Antibody variants against the putative adenylyltransferase MJ1217

The surface covered by this antibody Fv is one helix of the target, together with the loop leading into it and a neighbouring strand. The helix is hydrophobic near its start and turns more polar and acidic further along. The target is MJ1217, a putative protein adenylyltransferase from Methanocaldococcus jannaschii. All structures and effects on binding described here are computed predictions, and none has been measured in a laboratory.

Target sequence: MKTLSEIKEILRKHKKILKEKYKVKSIAIFGSYAREEQKETSDIDILIDYYEPISLLKLIELENYLSDLLGIKVDLITKNSIHNPYVKKSIEEDLIYI

Starting design: VH: QVQLQESGPGLVKPSETLSLTCTVSGFLDSNDFWHWVRQAPGKGLEWLGVITRLERAYYNTPFTSRLTISVDTSKNQFSLKLSSVTAADTAVYYCARGDYSGIVHWGQGTLVTVSS VL: EIVLTQSPDFQSVTPKEKVTITCRASQSVGDDLHWYQQKPDQSPKLLIKHVSTLQSGIPSRFSGSGSGTDFTLTINSLEAEDAATYYCQQEFSYSLTFGQGTKLEIK

The two are predicted to dock like this:
């Protein structure tokens, strides 16, 4: 099981690819991994923002790429997909930006 | 060379569940998108949904309550279940493989007729 | 839902002529638009991806252009084998959609 620090370093090392290929503007970890409460079976919650809109299939491709990169199933969320303001605020309190 | 083959019953009764399986040769690329698309007789193409190796499925909006897409990587298969069918669900059903740049490999299609 | 409207629905065409098919999206799809060919009793075949990029193995007489909401498929010198139905398809939204199709027949 990878630690939060290991995950942050892997993502940091690949930031150029995320920006250039997937148009990622910012990337953050939240949820159980950000609170260091994760279990071996936990998915990792990742929030992204992007410079320009991207298609559904491109988002799914990015989710798969990150899952392979981390060896952990990634649950990828975009800022514009969060509609409930209380849920949005809760997520923002956990964010760890890369 | 990727090849896809649809299989399942050609006749389904109204209100029952339509169930199809796609068998894939060379189900190897982790970035593949596995689609179901249908075409009613004499009509155009209708996208139903997509699944990836991570088993997360995405559905066309009208179908979100009736459609389940699943994958079995041990058998190189992915499947479609469409519940509560009516005559409007009569169509040729295609399974297909693609990436974010389009749907490249298509099965030959299988006609499913919904009739009493 | 993004609606793609093709024009014309049907066209009878002469070999060696230039053929133009249009696709109009109800809202911008950027360059996330693809074109497919479907011959009678066959599965669809990807022709052009991302507006203007030919899929491998597709003859150079096919070309695509446009952006945003207005897109065009062109066959510069029609051949008899090009008799088929053509569909545009967008992948910009979370629900992929196809145009209603344009059927080309040979005179």
């Amino acid at each position: 099981m990878k630690t939060l620090s290991e995950i942050k370093e892997i993502l940091r090392k690949h930031k150029k690819i995320l920006k250039e290929k997937y148009k990622v503007k910012s990337i953050a970890i939240f949820g159980s991994y950000a609170r260091e409460e994760q279990k071996e079976t936990s998915d990792i919650d990742i929030l992204i923002d992007y410079y320009e809109p991207i298609s559904l299939l491109k988002l799914i491709e990015l989710e798969n790429y990150l899952s392979d990169l981390l060896g952990i199933k990634v649950d990828l969320i975009t800022k514009n997909s969060i509609h409930n303001p209380y849920v949005k605020k809760s997520i923002e309190e956990d964010l760890i930006y890369i | 060379q990727v090849q896809l083959q649809e299989s399942g019953p050609g006749l389904v009764k109204p209100s029952e569940t339509l169930s199809l399986t796609c068998t894939v040769s060379g189900f190897l690329d982790s970035n593949d998108f596995w689609h179901w698309v249908r075409q009613a007789p004499g009509k155009g193409l209708e996208w139903l949904g997509v699944i990836t190796r991570l088993e997360r499925a995405y559905y066309n909006t009208p179908f979100t309550s009736r459609l389940t897409i699943s994958v079995d990587t041990s058998k190189n298969q992915f499947s479609l279940k469409l519940s509560s069918v009516t005559a409007a669900d009569t169509a040729v059903y295609y399974c297909a493989r693609g990436d974010y740049s389009g749907i490249v490999h298509w099965g030959q299609g299988t006609l499913v007729t919904v009739s009493s | 839902e993004i609606v793609l409207t093709q024009s014309p629905d049907f066209q009878s065409v002469t070999p060696k002529e230039k053929v133009t098919i249009t696709c109009r999206a109800s809202q911008s799809v950027g360059d996330d638009l693809h074109w497919y060919q479907q011959k009678p009793d066959q599965s669809p075949k990807l022709l052009i991806k991302h507006v203007s990029t030919l899929q491998s193995g597709i003859p150079s007489r096919f070309s695509g252009s446009g952006s945003g909401t207005d897109f065009t498929l062109t066959i510069n010198s029609l051949e008899a084998e090009d008799a088929a139905t053509y569909y545009c398809q967008q992948e910009f939204s979370y629900s992929l959609t196809f145009g209603q199709g344009t059927k080309l027949e040979i005179k």

Numbering runs sequentially along each chain and follows no antibody scheme. Binder residues are marked VH or VL, and unmarked residues belong to the target.

The first variant makes the edit VL F92W, enlarging an aromatic ring in CDR-L3. The starting design cannot be placed reliably on the target, so the phenylalanine has no partners we can name. The variant is expected to be a weaker binder and is dropped. Its placement is also uncertain, leaving no structural explanation.

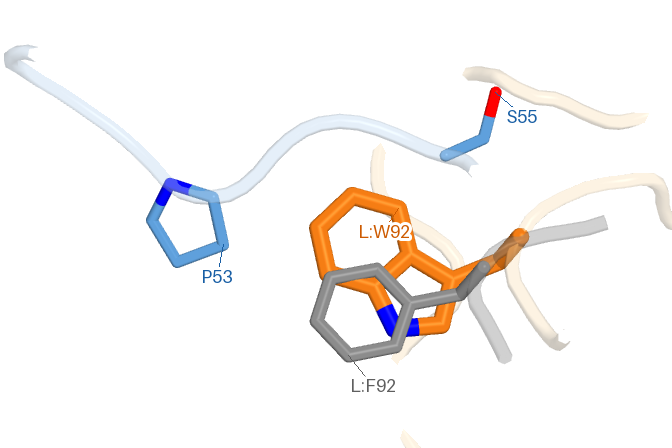
VL F92W beside P53 and S55, with the old side chain gray, the new one orange and target residues blue. These views use one predicted model apiece and draw its polar contacts as dashes; the text counts only contacts that most of the models share.

VH H35M replaces a CDR-H1 histidine, its contacts likewise unknown, with a flexible, nonpolar methionine. Predicted binding stays about the same. The complex remains ill defined, and the starting design is retained.

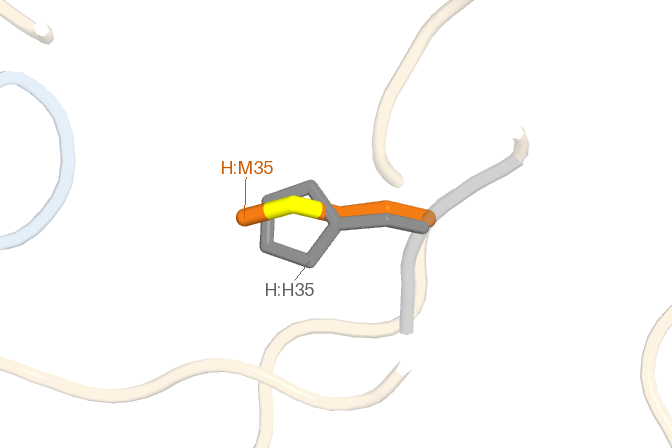
VH H35M, with the old binder laid onto the new pose and no target residue near enough to draw.

VL Y94F takes the hydroxyl off a CDR-L3 tyrosine that has no assignable partners. This variant is expected to bind about as well as the start. Without a dependable pose it says little about the hydroxyl, and the tyrosine stays.

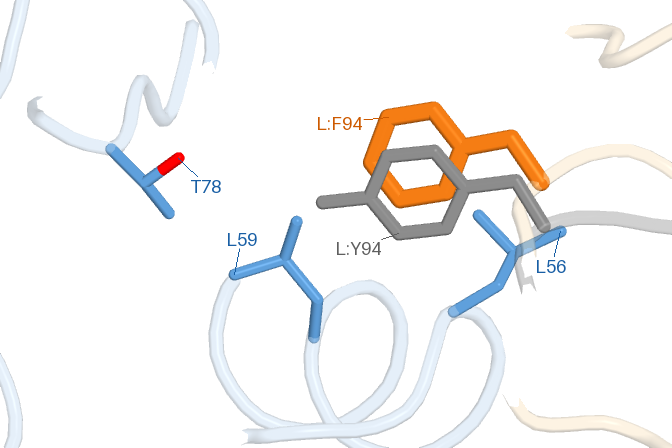
VL Y94F with L56, L59 and T78.

VH S30V puts a branched, hydrophobic side chain in place of a CDR-H1 serine, again of unknown contacts. The expectation is probably a weaker binder. There is still no settled geometry to suggest why, and the edit is set aside.

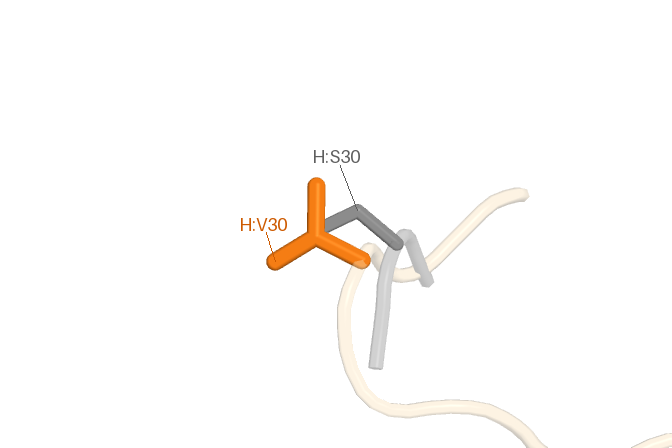
VH S30V, with the old binder superimposed on the new pose and no target residue within drawing range.

VL E91T exchanges a CDR-L3 glutamate, which has no defined position against the target, for a small, neutral threonine. The variant is expected to be a stronger binder and becomes the best design so far. The complex now has a credible pose, with VL T91 resting against L57. A carboxylate is costly to bury beside a leucine, so removing the charge probably lets the loop settle there.

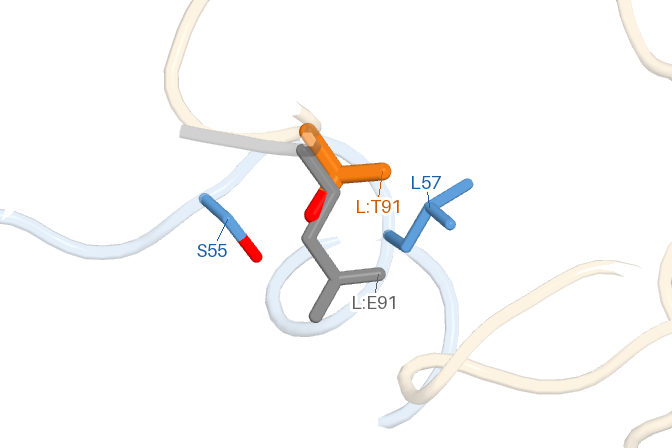
VL E91T with S55 and L57.

The next variant combines VH F33L in CDR-H1, VH T52S in CDR-H2 and VL T91S. Beforehand, VH F33 lies across L57, I60 and E61, VH T52 grazes I60 and N64, and VL T91 leans on L57. The result is expected to be a far stronger binder, and all three edits are carried forward. VH L33 now sits against I60, VH S52 keeps the same light contacts, and VL S91 brushes S55, L56 and L57. In CDR-H3, VH Y100 gains packing against I60 and a hydrogen bond to N64. The smaller side chains may let the helix seat better among the loops, though no single edit can take the credit.

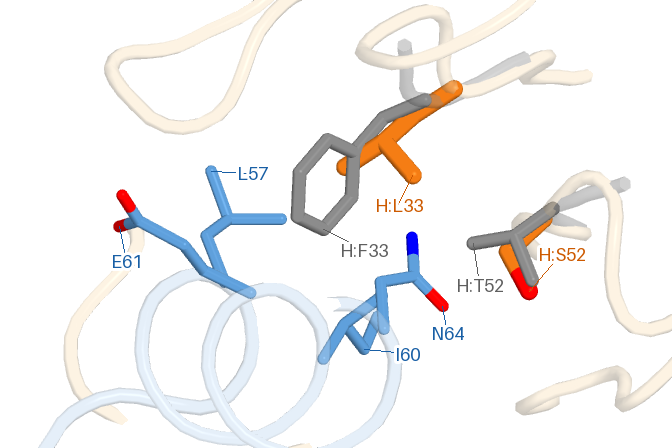
VH F33L and VH T52S with L57, I60, E61 and N64.

VH I103M alters a CDR-H3 isoleucine that makes no consistent contact with the target. A weaker binder is expected, so the isoleucine stays. The methionine finds no lasting partner either, while VL F92 gains a backbone hydrogen bond with L56 and VL L96 closes against the same residue. These gains do not explain the loss; perhaps the branched isoleucine supports the shape of its loop.

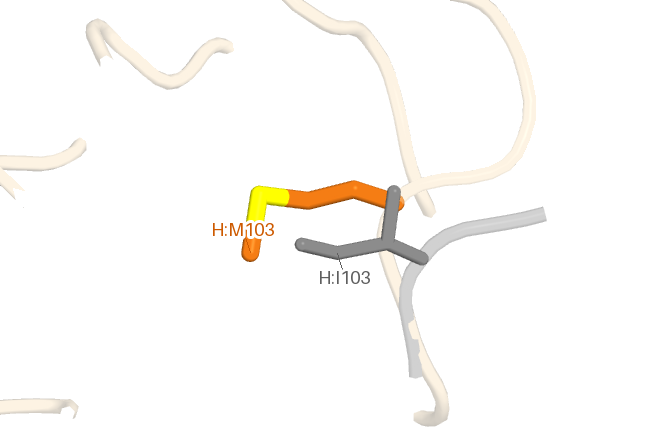
VH I103M, with no target residue close enough to show.

VL S93G removes the side chain of a CDR-L3 serine that only skims L56. This is expected to be a slightly stronger binder and takes over as the best design so far. VL G93 forms a backbone-to-backbone hydrogen bond with L56, plausibly because glycine allows the loop to turn its peptide toward the start of the helix. Elsewhere, VH R56 comes against D75, and VL Y94 loses its packing with L59.

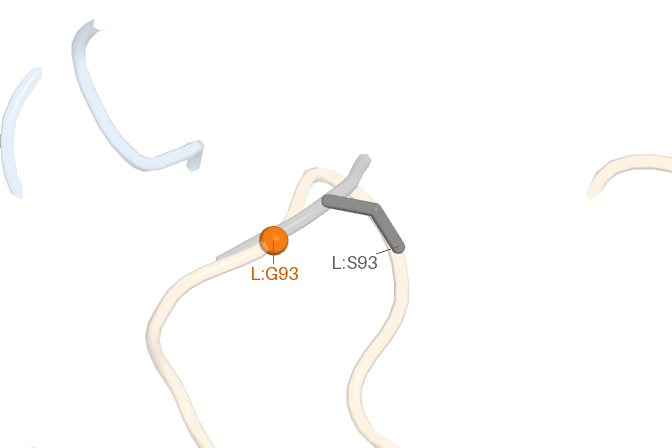
VL S93G, with no target residue near enough to draw.

VL S91T restores a methyl group where the serine lightly touches S55 and L57. Binding is expected to be essentially unchanged, and the edit is not adopted. The threonine fits against L57, VL Y94 regains L59, and VH R56 hydrogen-bonds to the L76 backbone. However, VH R56 loses its salt bridge to D43 and its packing with E63, and the VL G93 bond to L56 disappears. Gains and losses may simply cancel.

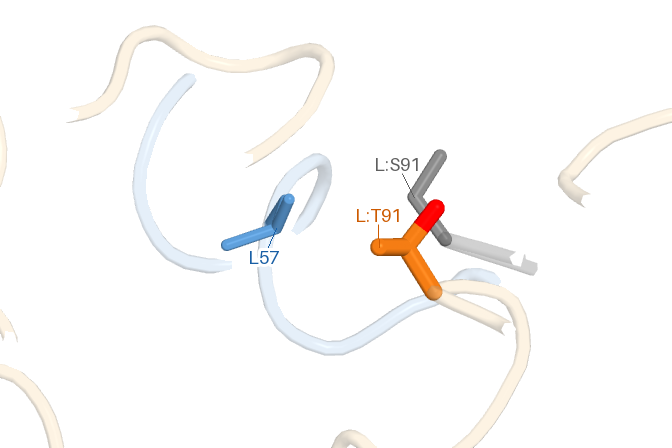
VL S91T next to L57.

VL F92W is now made in a design with a defined pose, where the phenylalanine just reaches S55. The variant is expected to be neither a stronger nor a weaker binder, and the phenylalanine remains. Tryptophan makes only glancing contact with P53, S55 and L56, so its extra surface probably buys little. Other contacts reshuffle: for example, VH E55 gains a salt bridge to K73 while the VH L54 backbone loses its hydrogen bond to that lysine.

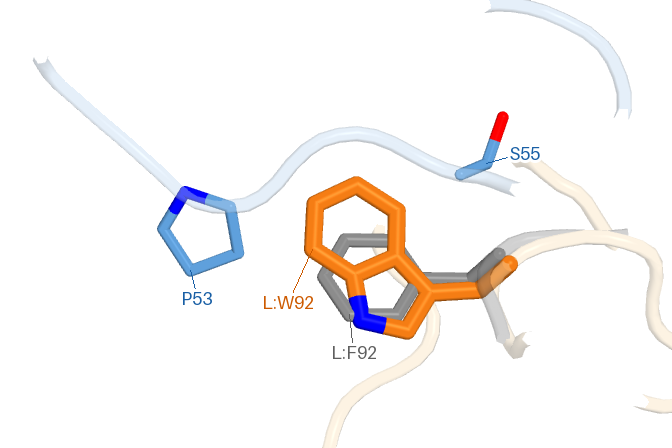
VL F92W with P53 and S55.

Another variant brings together VH S30K, VL S91T and VL Y94Q. VH S30 has no persistent partner, VL S91 grazes S55 and L57, and VL Y94 lies against L56. The combination is expected to be a slightly stronger binder and is the new best design so far. VH K30 forms a salt bridge with D68, VL T91 meets L57, and VL Q94 hydrogen-bonds to the I54 backbone, while VH R56 gives up D43. Since VL S91T alone changes little, the new polar contacts are the likelier source of the gain, although their contributions cannot be separated.

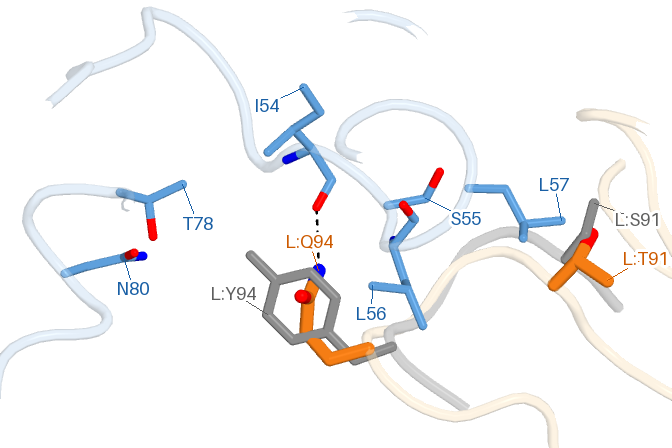
VL Y94Q and VL S91T with I54, S55, L56, L57, T78 and N80.

VH L54E, VH Y100R and VL F92Y also come as a set. In CDR-H2, VH L54 covers E63, N64 and S67; VH Y100 lies on I60 and E61 and hydrogen-bonds to N64; VL F92 brushes S55. This variant is expected to be a far weaker binder and is discarded. VH E54 turns to K73, with packing and a backbone hydrogen bond. VH R100 contacts L57 and pairs with E61, but sits near the like charge of K58. VL Y92 only skims P53 through L56. Despite some gains elsewhere, VH R53 loses N64 and its salt bridge to D68, and VH R56 loses its salt bridge to E63. Putting charges in place of two residues that cover the helix probably disturbs the surrounding network, but the blame cannot be assigned to one edit.

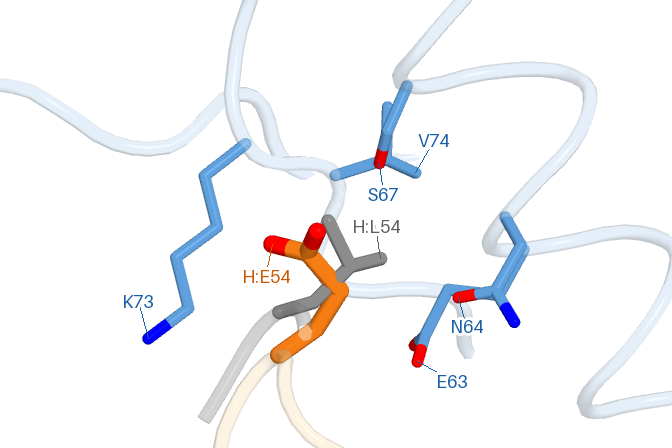
VH L54E with E63, N64, S67, K73 and V74.

VH S52H introduces a ring where the serine makes slight contact with I60 and N64. The prediction is a weaker binder, so the serine is kept. The histidine presses against I60 and hydrogen-bonds to E63 and N64, yet VH R53 loses its packing with N64, and VH L54 with both E63 and N64. The larger side chain seems to win its contacts at the expense of more useful ones.

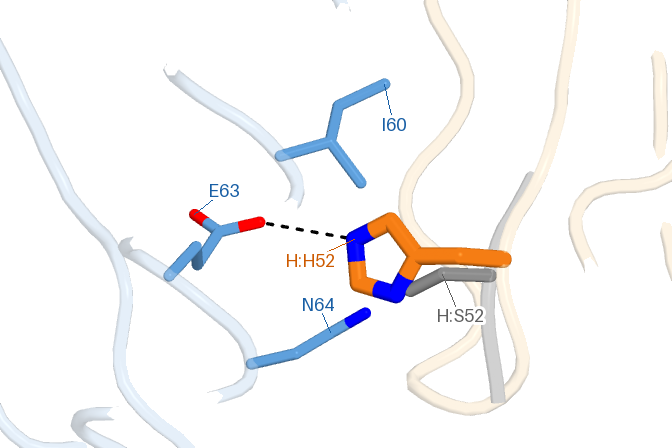
VH S52H with I60, E63 and N64.

VL G93Y places an aromatic side chain on the glycine whose backbone bonds to L56. It is expected to give a slightly weaker binder and is not kept. The tyrosine merely brushes L56, the backbone bond is gone, and VL Q94 loses its bond to I54. VL F92 gains contact with P53, and VH R56 trades D75 for D43 and the V74 backbone. As with serine, a side chain here probably restricts the loop's conformation.

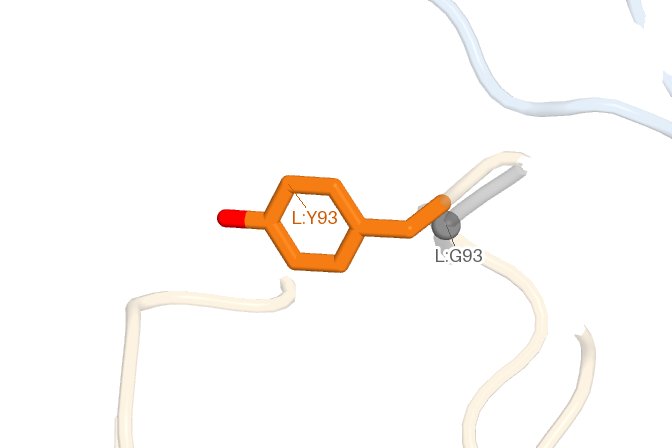
VL G93Y, with no target residue close enough to draw.

The best design overall carries VH S30K, F33L and T52S with VL E91T, S93G and Y94Q. It is expected to be a far stronger binder than the start, and its interface is predicted with confidence.

Final design: VH: QVQLQESGPGLVKPSETLSLTCTVSGFLDKNDLWHWVRQAPGKGLEWLGVISRLERAYYNTPFTSRLTISVDTSKNQFSLKLSSVTAADTAVYYCARGDYSGIVHWGQGTLVTVSS VL: EIVLTQSPDFQSVTPKEKVTITCRASQSVGDDLHWYQQKPDQSPKLLIKHVSTLQSGIPSRFSGSGSGTDFTLTINSLEAEDAATYYCQQTFGQSLTFGQGTKLEIK

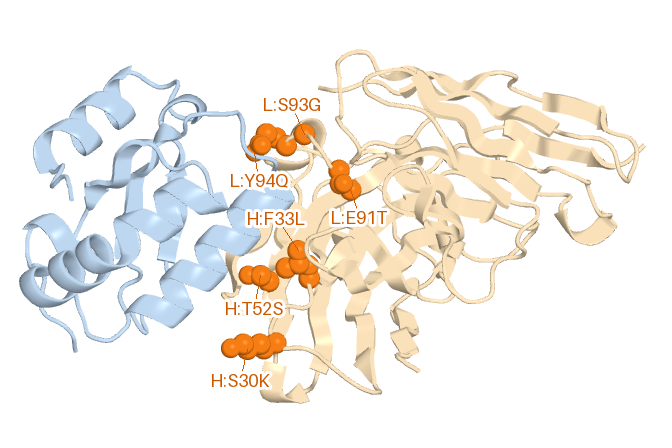
The whole final complex, with the target pale blue, the binder pale orange and side chains that differ from the start as orange spheres.

At the hydrophobic end of the helix, the predictions favor uncharged partners: VH W47 from the framework and VH Y58 over L56, a small serine or threonine at VL 91 beside L57, and VH L33, VH Y58 and VH Y100 around I60. They modestly favor glycine at VL 93, which bonds to the L56 backbone, and accommodate a glutamine at VL 94 that reaches the I54 backbone.

Along the polar stretch, they favor leucine at VH 54 and the tyrosines at VH 58 and VH 100, which hydrogen-bond to E63 and N64 respectively. Complementary charges surround these, with VH K30 and VH R53 at D68, VH R56 at E63 and D75, and VH E55 at K73. The predictions argue against glutamate at VL 91, bulk at VH 52 or VL 93, methionine at VH 103, and the combination that puts charges at VH 54 and VH 100, while a larger ring at VL 92 offers no benefit. Overall, they favor side chains that fit this surface while leaving their neighbours' contacts intact.